# An antibody Fv against a helical site on RpoN

An aspartate stands where a short loop gives way to a helix on the target, the RNA polymerase sigma-54 factor RpoN from Bacillales. Nearby lie a lysine, a histidine and a nonpolar patch of leucine and phenylalanine. The binder is an antibody Fv. Every structure and binding effect described here is computed, not measured.

Target sequence: MDDFHCVEAALAGDDGALKTLHDRYVDHIFQYAYMSANNYHDAEEITQDVFLKMARALHTFRGDSSFKTWLFKISRHCVIDYYKKK

Starting Fv: VH: EVQLVESGGGLVQPGGSLRLSCAASGFDLPDHRIHWVRQAPGKGLEWVAYIFGSFRLISYADSVKGRFTISADTSKNTAYLQMNSLRAEDTAVYYCARLSYSDDKAIFYWGQGTLVTVSS VL: DIQMTQSPSSLSASVGDRVTITCRASQSIYNGLAWYQQKPGKAPKLLIYSGRNLQSGVPSRFSGSRSGTDFTLTISSLQPEDFATYYCQQRDIPYQQVTFGQGTKVEIK

This is the structural model for those sequences.
Amino acid sequence: MDDFHCVEAALAGDDGALKTLHDRYVDHIFQYAYMSANNYHDAEEITQDVFLKMARALHTFRGDSSFKTWLFKISRHCVIDYYKKK
Amino acid sequence: EVQLVESGGGLVQPGGSLRLSCAASGFDLPDHRIHWVRQAPGKGLEWVAYIFGSFRLISYADSVKGRFTISADTSKNTAYLQMNSLRAEDTAVYYCARLSYSDDKAIFYWGQGTLVTVSS
Amino acid sequence: DIQMTQSPSSLSASVGDRVTITCRASQSIYNGLAWYQQKPGKAPKLLIYSGRNLQSGVPSRFSGSRSGTDFTLTISSLQPEDFATYYCQQRDIPYQQVTFGQGTKVEIK
């Protein structure tokens, strides 16, 4: 199931589809967070924050970009927020 | 195969506290949202809270925010509802439920309910 | 922030009647609305998911439909076992709050 169909299923109430999107991207998001924070624990916190925000904002994904691009925009904002709180 | 079993209900005085448990079997609890839904005697269903463990996603009804805390223990495959500052209007049967699809099937599961009575 | 208005709150009907129950969302919603049946002393039973999909084992006299923000549960020919309370449940903006309608009690005339 491609990303667009996973998003549609998750929005319709398929929690498994949301978990699939998480599992597909979690390692990429963690790597990005780790490169930014240079701290394993902080990278885990940022990664969790990214997927929490992904879930809450999923209804705003319109398909104007790839899901990966949309998710990494959220990731950038989470990294910025992390440094503001430090 | 999938089961949800509530426990921890009972009689408590106003202002008191109680912790409800929802033991899940037949699936991994963090993979789905687990809801608490309550029903006062003779009244309708009222959604209370959910937790989606994999996302640390938690949401509460306005009527319980600041008084109730939902949590989960993955090692026990169990969700909890900590209820503080209880009021008479919190008297209800409390259900835990999995209200989500799995593998393109709408398979919704409800526990049997546990009664909470808040009375002097 | 999305409210569900379920109507009517109660109705009286005879066996064989066509019964219609409506839930109206205050805003546009995603296809996540469910319909439940509840009998006294029992946990709710799922009838319809995603607005119109019939749950396995539910009789075909039950149907769900949507027109904009109005969701309708229809019982085409009411049977004695259908006297119960019916609730809609909105899985509104996903992964935020959840809302039930206030319920519709279907009673024998």

Numbering is sequential along each chain. Initially, heavy-chain Arg33 pairs with that aspartate, target Asp15, while CDR-H2 lies across the helices. Each variant is compared with the parent, the best design up to that point.

## 1. Heavy-chain F55Y

In the calculations, F55Y appears to compromise binding severely, and the parent stays. Phe55 of CDR-H2 nestles among target Leu18, Lys19, His22, Phe51 and Met54. Tyrosine adds a hydrogen bond to the Leu18 backbone but leaves Lys19 and Met54, while heavy-chain Asp31 and Ser54 also lose Lys19. Accommodating the hydroxyl seems to unsettle the neighbouring contacts.

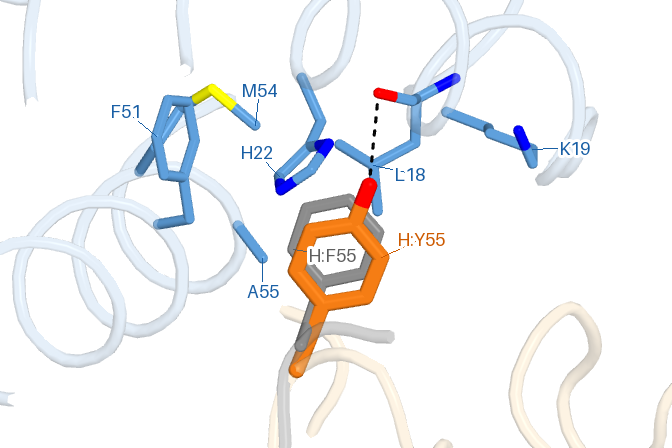
Heavy-chain F55Y, with the old side chain gray, the new one orange, and target residues including Leu18, His22 and Phe51 blue. Each close-up shows one of several predicted models, with close polar atoms joined by dashes; the text follows the consensus of the predictions, so the two can differ.

## 2. Heavy-chain F52R

One would expect the F52R variant to bind far more weakly than the parent, and it is dropped. Phe52 of CDR-H2 rests against target Asp15 and Leu18. Arginine might seem a natural partner for the aspartate, but the variant cannot be placed reliably. Losing a flat, nonpolar cover for the leucine is a plausible cause.

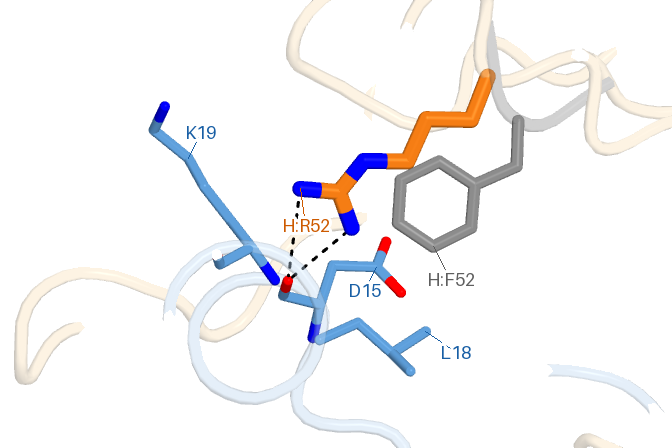
Heavy-chain F52R beside target Asp15, Leu18 and Lys19.

## 3. Heavy-chain R33S/Y101P with light-chain P94R

If R33S/Y101P/P94R is tested, it is expected to come out ahead of the parent. In CDR-H1, Ser33 trades arginine's salt bridge to target Asp15 for a hydrogen bond and keeps the backbone bond. In CDR-H3, Pro101 only grazes the target loop, giving up tyrosine's packing and its backbone bond to Gly13.

Light-chain Arg94 meets target His59, whereas the proline touched Leu11. Light-chain Tyr30 and Ile93 now cover that leucine, and target Ala55 passes from light-chain Tyr95 to heavy-chain Leu57. The gain may reflect this broad resettling, and no single replacement can be credited. All three enter the new parent.

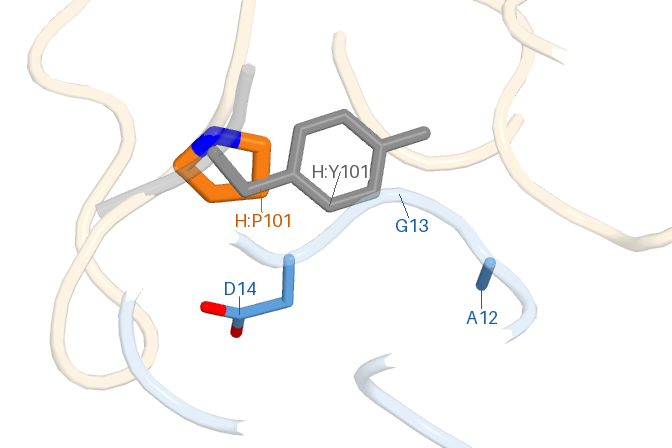
Heavy-chain Y101P beside target Ala12, Gly13 and Asp14.

## 4. Heavy-chain F55Y

In the computational screen, F55Y on the new parent is predicted to weaken binding greatly, and it is not kept. Tyrosine retains target Leu18, Phe51 and Ala55 but loses Lys19 and His22. The salt bridges from heavy-chain Asp31 to target Lys19 and from heavy-chain Arg56 to target Glu45 also break. This largely nonpolar pocket probably has little room for a hydroxyl.

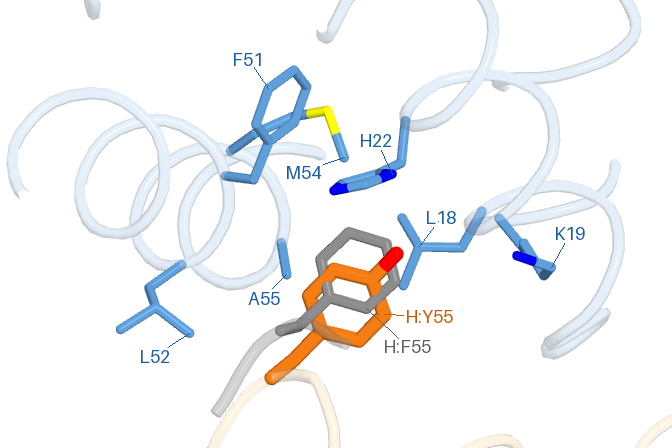
Heavy-chain F55Y among target Leu18, Lys19, His22, Phe51 and Ala55.

## 5. Heavy-chain D31N/S100Q/P101R

D31N/S100Q/P101R is predicted to be strongly unfavorable for binding, so the parent stands. In CDR-H1, neutral Asn31 touches target Lys19 without the former salt bridge. In CDR-H3, Gln100 loses serine's hydrogen bonds to the target backbone at Gly13 and Asp15, while Arg101 gains a salt bridge to target Asp14. The new ion pair apparently cannot repay the losses, though the individual effects are unresolved.

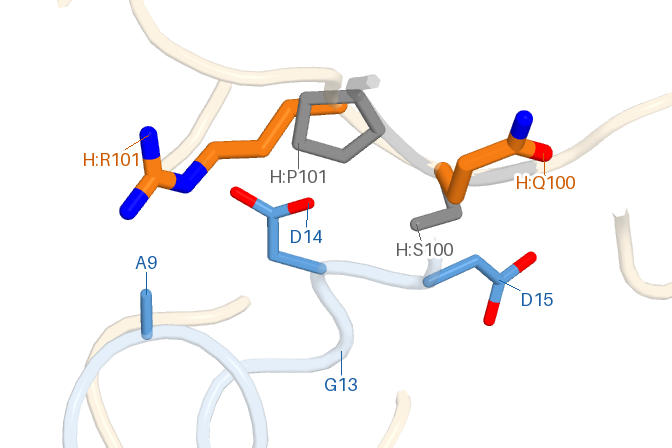
Heavy-chain S100Q/P101R near target Gly13, Asp14 and Asp15.

## 6. Light-chain I93R

What I93R does, in the model, is reduce binding, and isoleucine stays. Ile93 of CDR-L3 simply leans on target Leu11. Arginine makes hydrogen bonds to the target backbone at Ala10, Leu11 and Gly13, reaches Leu18, and forms a salt bridge with Asp15. These richer contacts do not explain the decline. Stripping water from a flexible, charged side chain may cost more than they return.

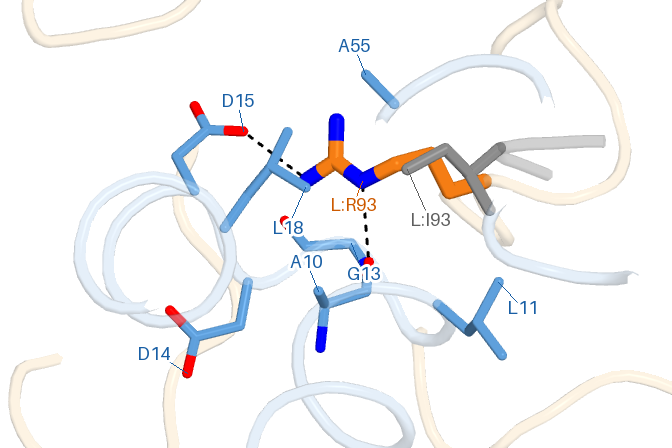
Light-chain I93R among target Ala10, Leu11, Gly13, Asp15 and Leu18.

## 7. Heavy-chain F52N/F55Y/D103L

By the calculations, F52N/F55Y/D103L appears to impair binding badly, and it is set aside. In the parent, both CDR-H2 phenylalanines meet target Leu18, while Asp103 of CDR-H3 only skims target Asp14 and Gly16. No dependable structure emerges for the variant. F55Y is already unfavorable alone, and a small polar amide at position 52 may erode the nonpolar contact further.

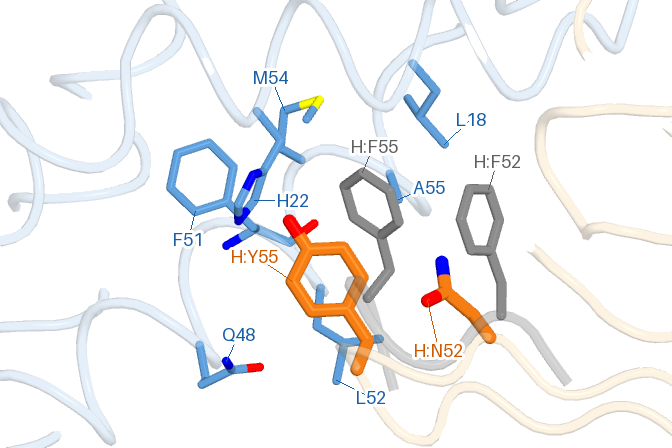
Heavy-chain F52N/F55Y, laid onto the parent's pose, near target Leu18, His22 and Phe51.

## 8. Heavy-chain S102G

One would expect the S102G variant to bind about as tightly as the parent. Ser102 of CDR-H3 scarcely reaches target Asp14 and Gly16, and glycine makes no lasting contact. The side chain seems to contribute little, and the parent is unchanged.

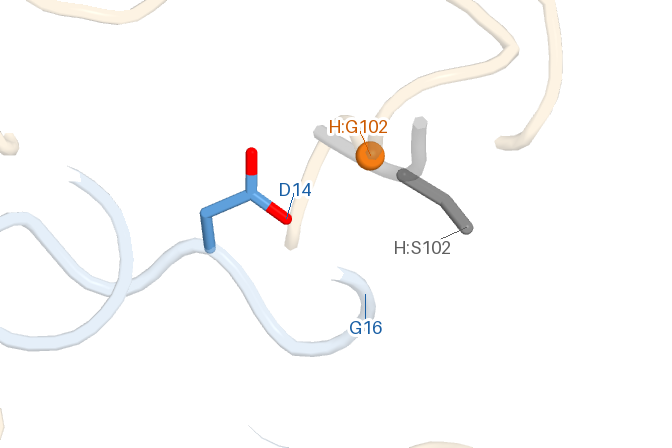
Heavy-chain S102G near target Asp14 and Gly16.

## 9. Heavy-chain S54Y/S100T with light-chain Y30N

Put to the test, S54Y/S100T/Y30N is expected to fall behind the parent, and it is not adopted. Heavy-chain Tyr54 touches target Lys19 as serine does. Heavy-chain Thr100 keeps the bond to the target's Gly13 backbone but bonds to the side chain of Asp15 instead of its backbone. In CDR-L1, Asn30 exchanges aromatic packing against target Leu11 for a hydrogen bond to its backbone and contact with Ala12. Heavy-chain Arg56 also loses its salt bridge to target Glu45. Any of these shifts could contribute.

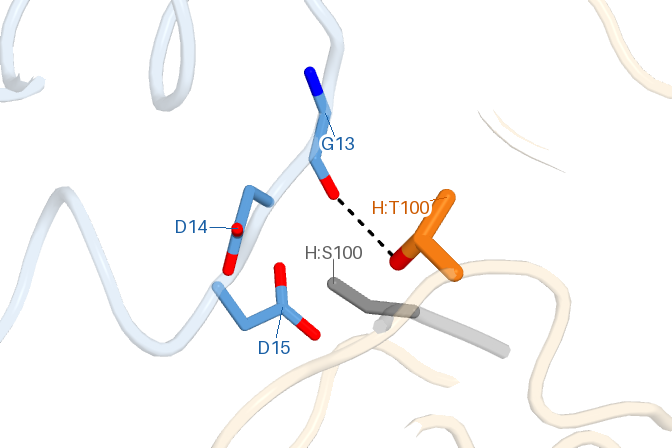
Heavy-chain S100T beside target Gly13, Asp14 and Asp15.

## 10. Heavy-chain S54A

In the screen, S54A is predicted to leave binding essentially unchanged. Ser54 of CDR-H2 lies against target Lys19, whereas alanine merely brushes Lys19 and Gln48. The serine hydroxyl thus seems dispensable, but the parent is retained.

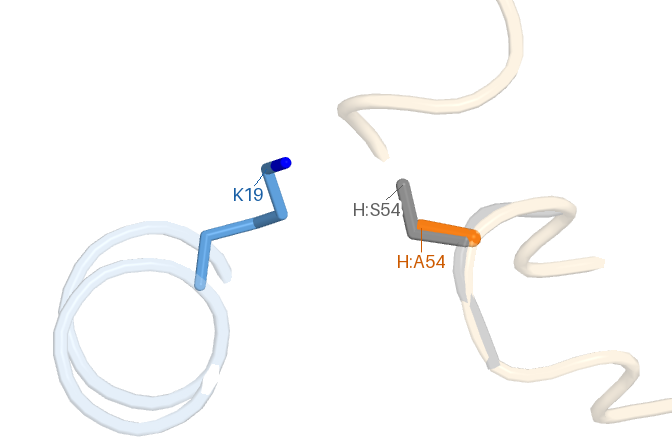
Heavy-chain S54A beside target Lys19.

## 11. Heavy-chain D31V/S33T with light-chain G32D

D31V/S33T/G32D is computed to be highly unfavorable for binding and is discarded. Its placement is uncertain, so explanations rest on the parent. Valine cannot keep the salt bridge from heavy-chain Asp31 to target Lys19, and threonine may crowd the bonds from heavy-chain Ser33 to target Asp15. Light-chain Asp32 adds bulk and charge where glycine just reaches target Ala12.

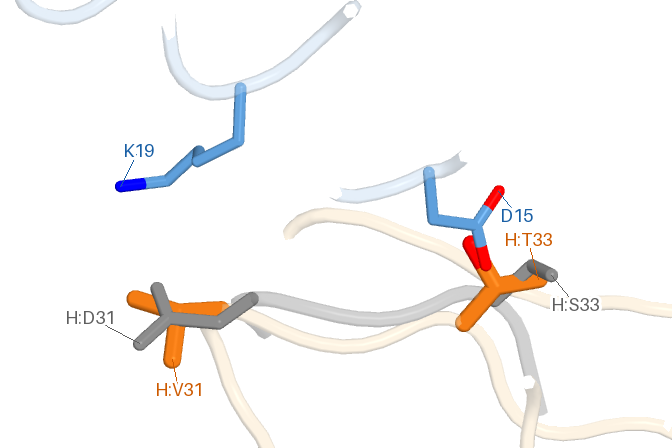
Heavy-chain D31V/S33T, laid onto the parent's pose, beside target Asp15 and Lys19.

## 12. Heavy-chain S33D/F52Q with light-chain G32Q

The predicted effect of S33D/F52Q/G32Q is, in essence, to reduce binding sharply, and the parent remains. The modelled complex is too uncertain to interpret. Judging from the parent, heavy-chain Asp33 would face the like charge of target Asp15, and heavy-chain Gln52 would remove an aromatic contact with target Leu18. Light-chain Gln32 might crowd target Ala12.

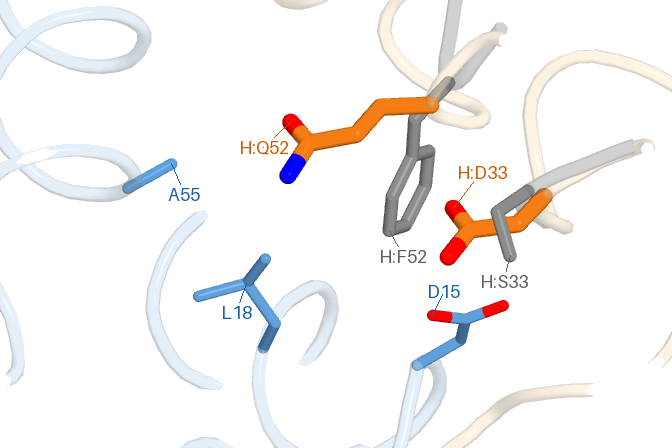
Heavy-chain S33D/F52Q, laid onto the parent's pose, near target Asp15, Leu18 and Ala55.

## 13. Heavy-chain S54M

In the calculations, S54M appears to boost binding. Methionine keeps serine's contact with target Lys19 and extends to His22. Heavy-chain Phe55 lets go of the lysine, and heavy-chain Asp31 still touches it but loses the salt bridge. A long, flexible, nonpolar side chain may suit this edge because it reaches the histidine ring, which serine, alanine and tyrosine do not. This variant becomes the parent.

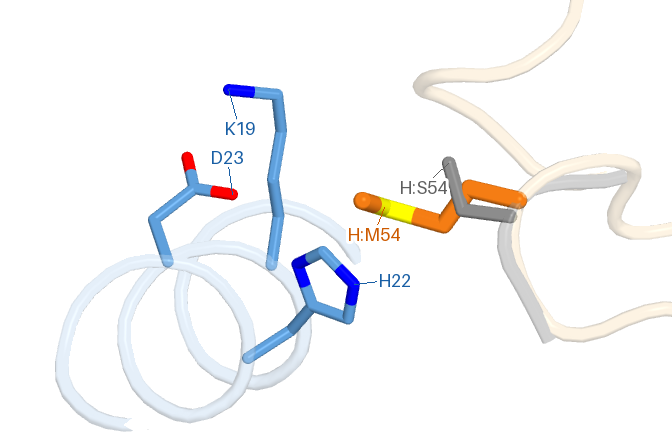
Heavy-chain S54M beside target Lys19, His22 and Asp23.

## 14. Heavy-chain F55Y

One would expect F55Y, now next to methionine, to bind much more weakly than the parent, and phenylalanine stays. Tyrosine holds target Leu18, Phe51 and Ala55 but loses His22, while heavy-chain Asp31 and Met54 part from target Lys19. Contacts with that lysine suffer whenever F55Y is made alone, suggesting that the hydroxyl shifts how the loops sit.

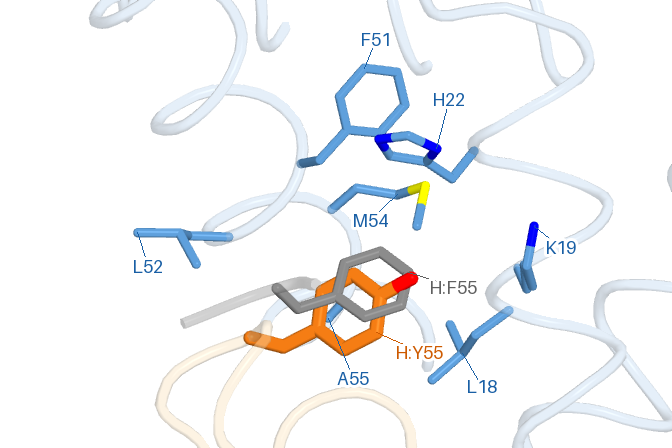
Heavy-chain F55Y among target Leu18, Lys19, His22 and Phe51.

## 15. Heavy-chain D104G

If D104G is tested, it is predicted to come out roughly level with the parent. Asp104 of CDR-H3 has no persistent contact, whereas glycine forms a backbone hydrogen bond to target Asp14. Added loop flexibility may offset that bond. The replacement is not carried forward.

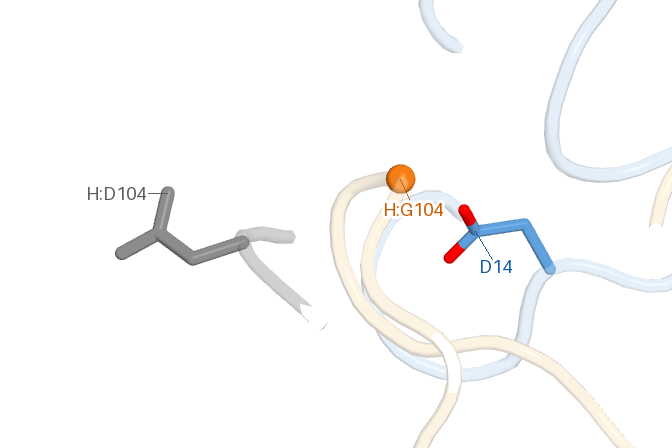
Heavy-chain D104G near target Asp14, with the parent laid onto the variant's pose.

## The resulting design and what the site favors

The best design is variant 13, carrying heavy-chain R33S/S54M/Y101P and light-chain P94R. It is predicted to bind far better than the starting Fv, and its interface is modelled with confidence.

Final Fv: VH: EVQLVESGGGLVQPGGSLRLSCAASGFDLPDHSIHWVRQAPGKGLEWVAYIFGMFRLISYADSVKGRFTISADTSKNTAYLQMNSLRAEDTAVYYCARLSPSDDKAIFYWGQGTLVTVSS VL: DIQMTQSPSSLSASVGDRVTITCRASQSIYNGLAWYQQKPGKAPKLLIYSGRNLQSGVPSRFSGSRSGTDFTLTISSLQPEDFATYYCQQRDIRYQQVTFGQGTKVEIK

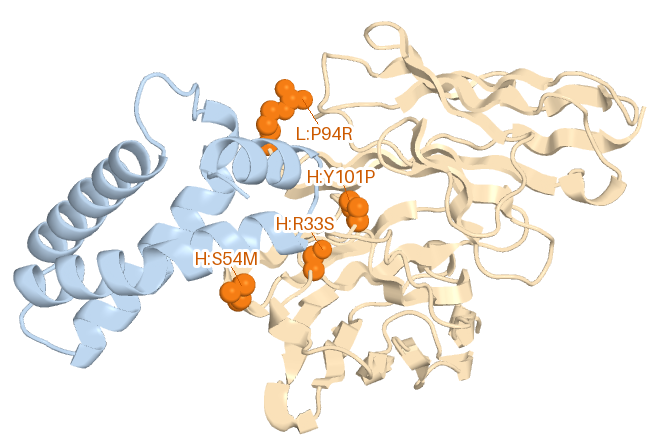
The final complex, with the target pale blue, the binder pale orange, and side chains that differ from the start as orange spheres.

The predictions favor a nonpolar core in CDR-H2. Heavy-chain Phe52 and Phe55 share target Leu18, and Phe55 also meets target His22, Phe51 and Ala55. Heavy-chain Met54 spans target Lys19 and His22, while heavy-chain Leu57 covers target Leu52. At the edge, heavy-chain Arg56 pairs with target Glu45.

Around target Asp15, the favored design uses small hydrogen-bonding side chains, heavy-chain Ser33 and Ser100, although neither position is varied alone. Light-chain Arg91 supplies the countercharge. Light-chain Tyr30 and Ile93 give target Leu11 a nonpolar cover, and light-chain Arg94 lies against target His59. Heavy-chain positions 102 and 104 accept glycine with little predicted effect.

The predictions argue against tyrosine at heavy-chain 55, arginine at light-chain 93, and charged or, less certainly, polar residues at heavy-chain 52. At this site they favor keeping a close nonpolar fit over trading it for extra hydrogen bonds or salt bridges.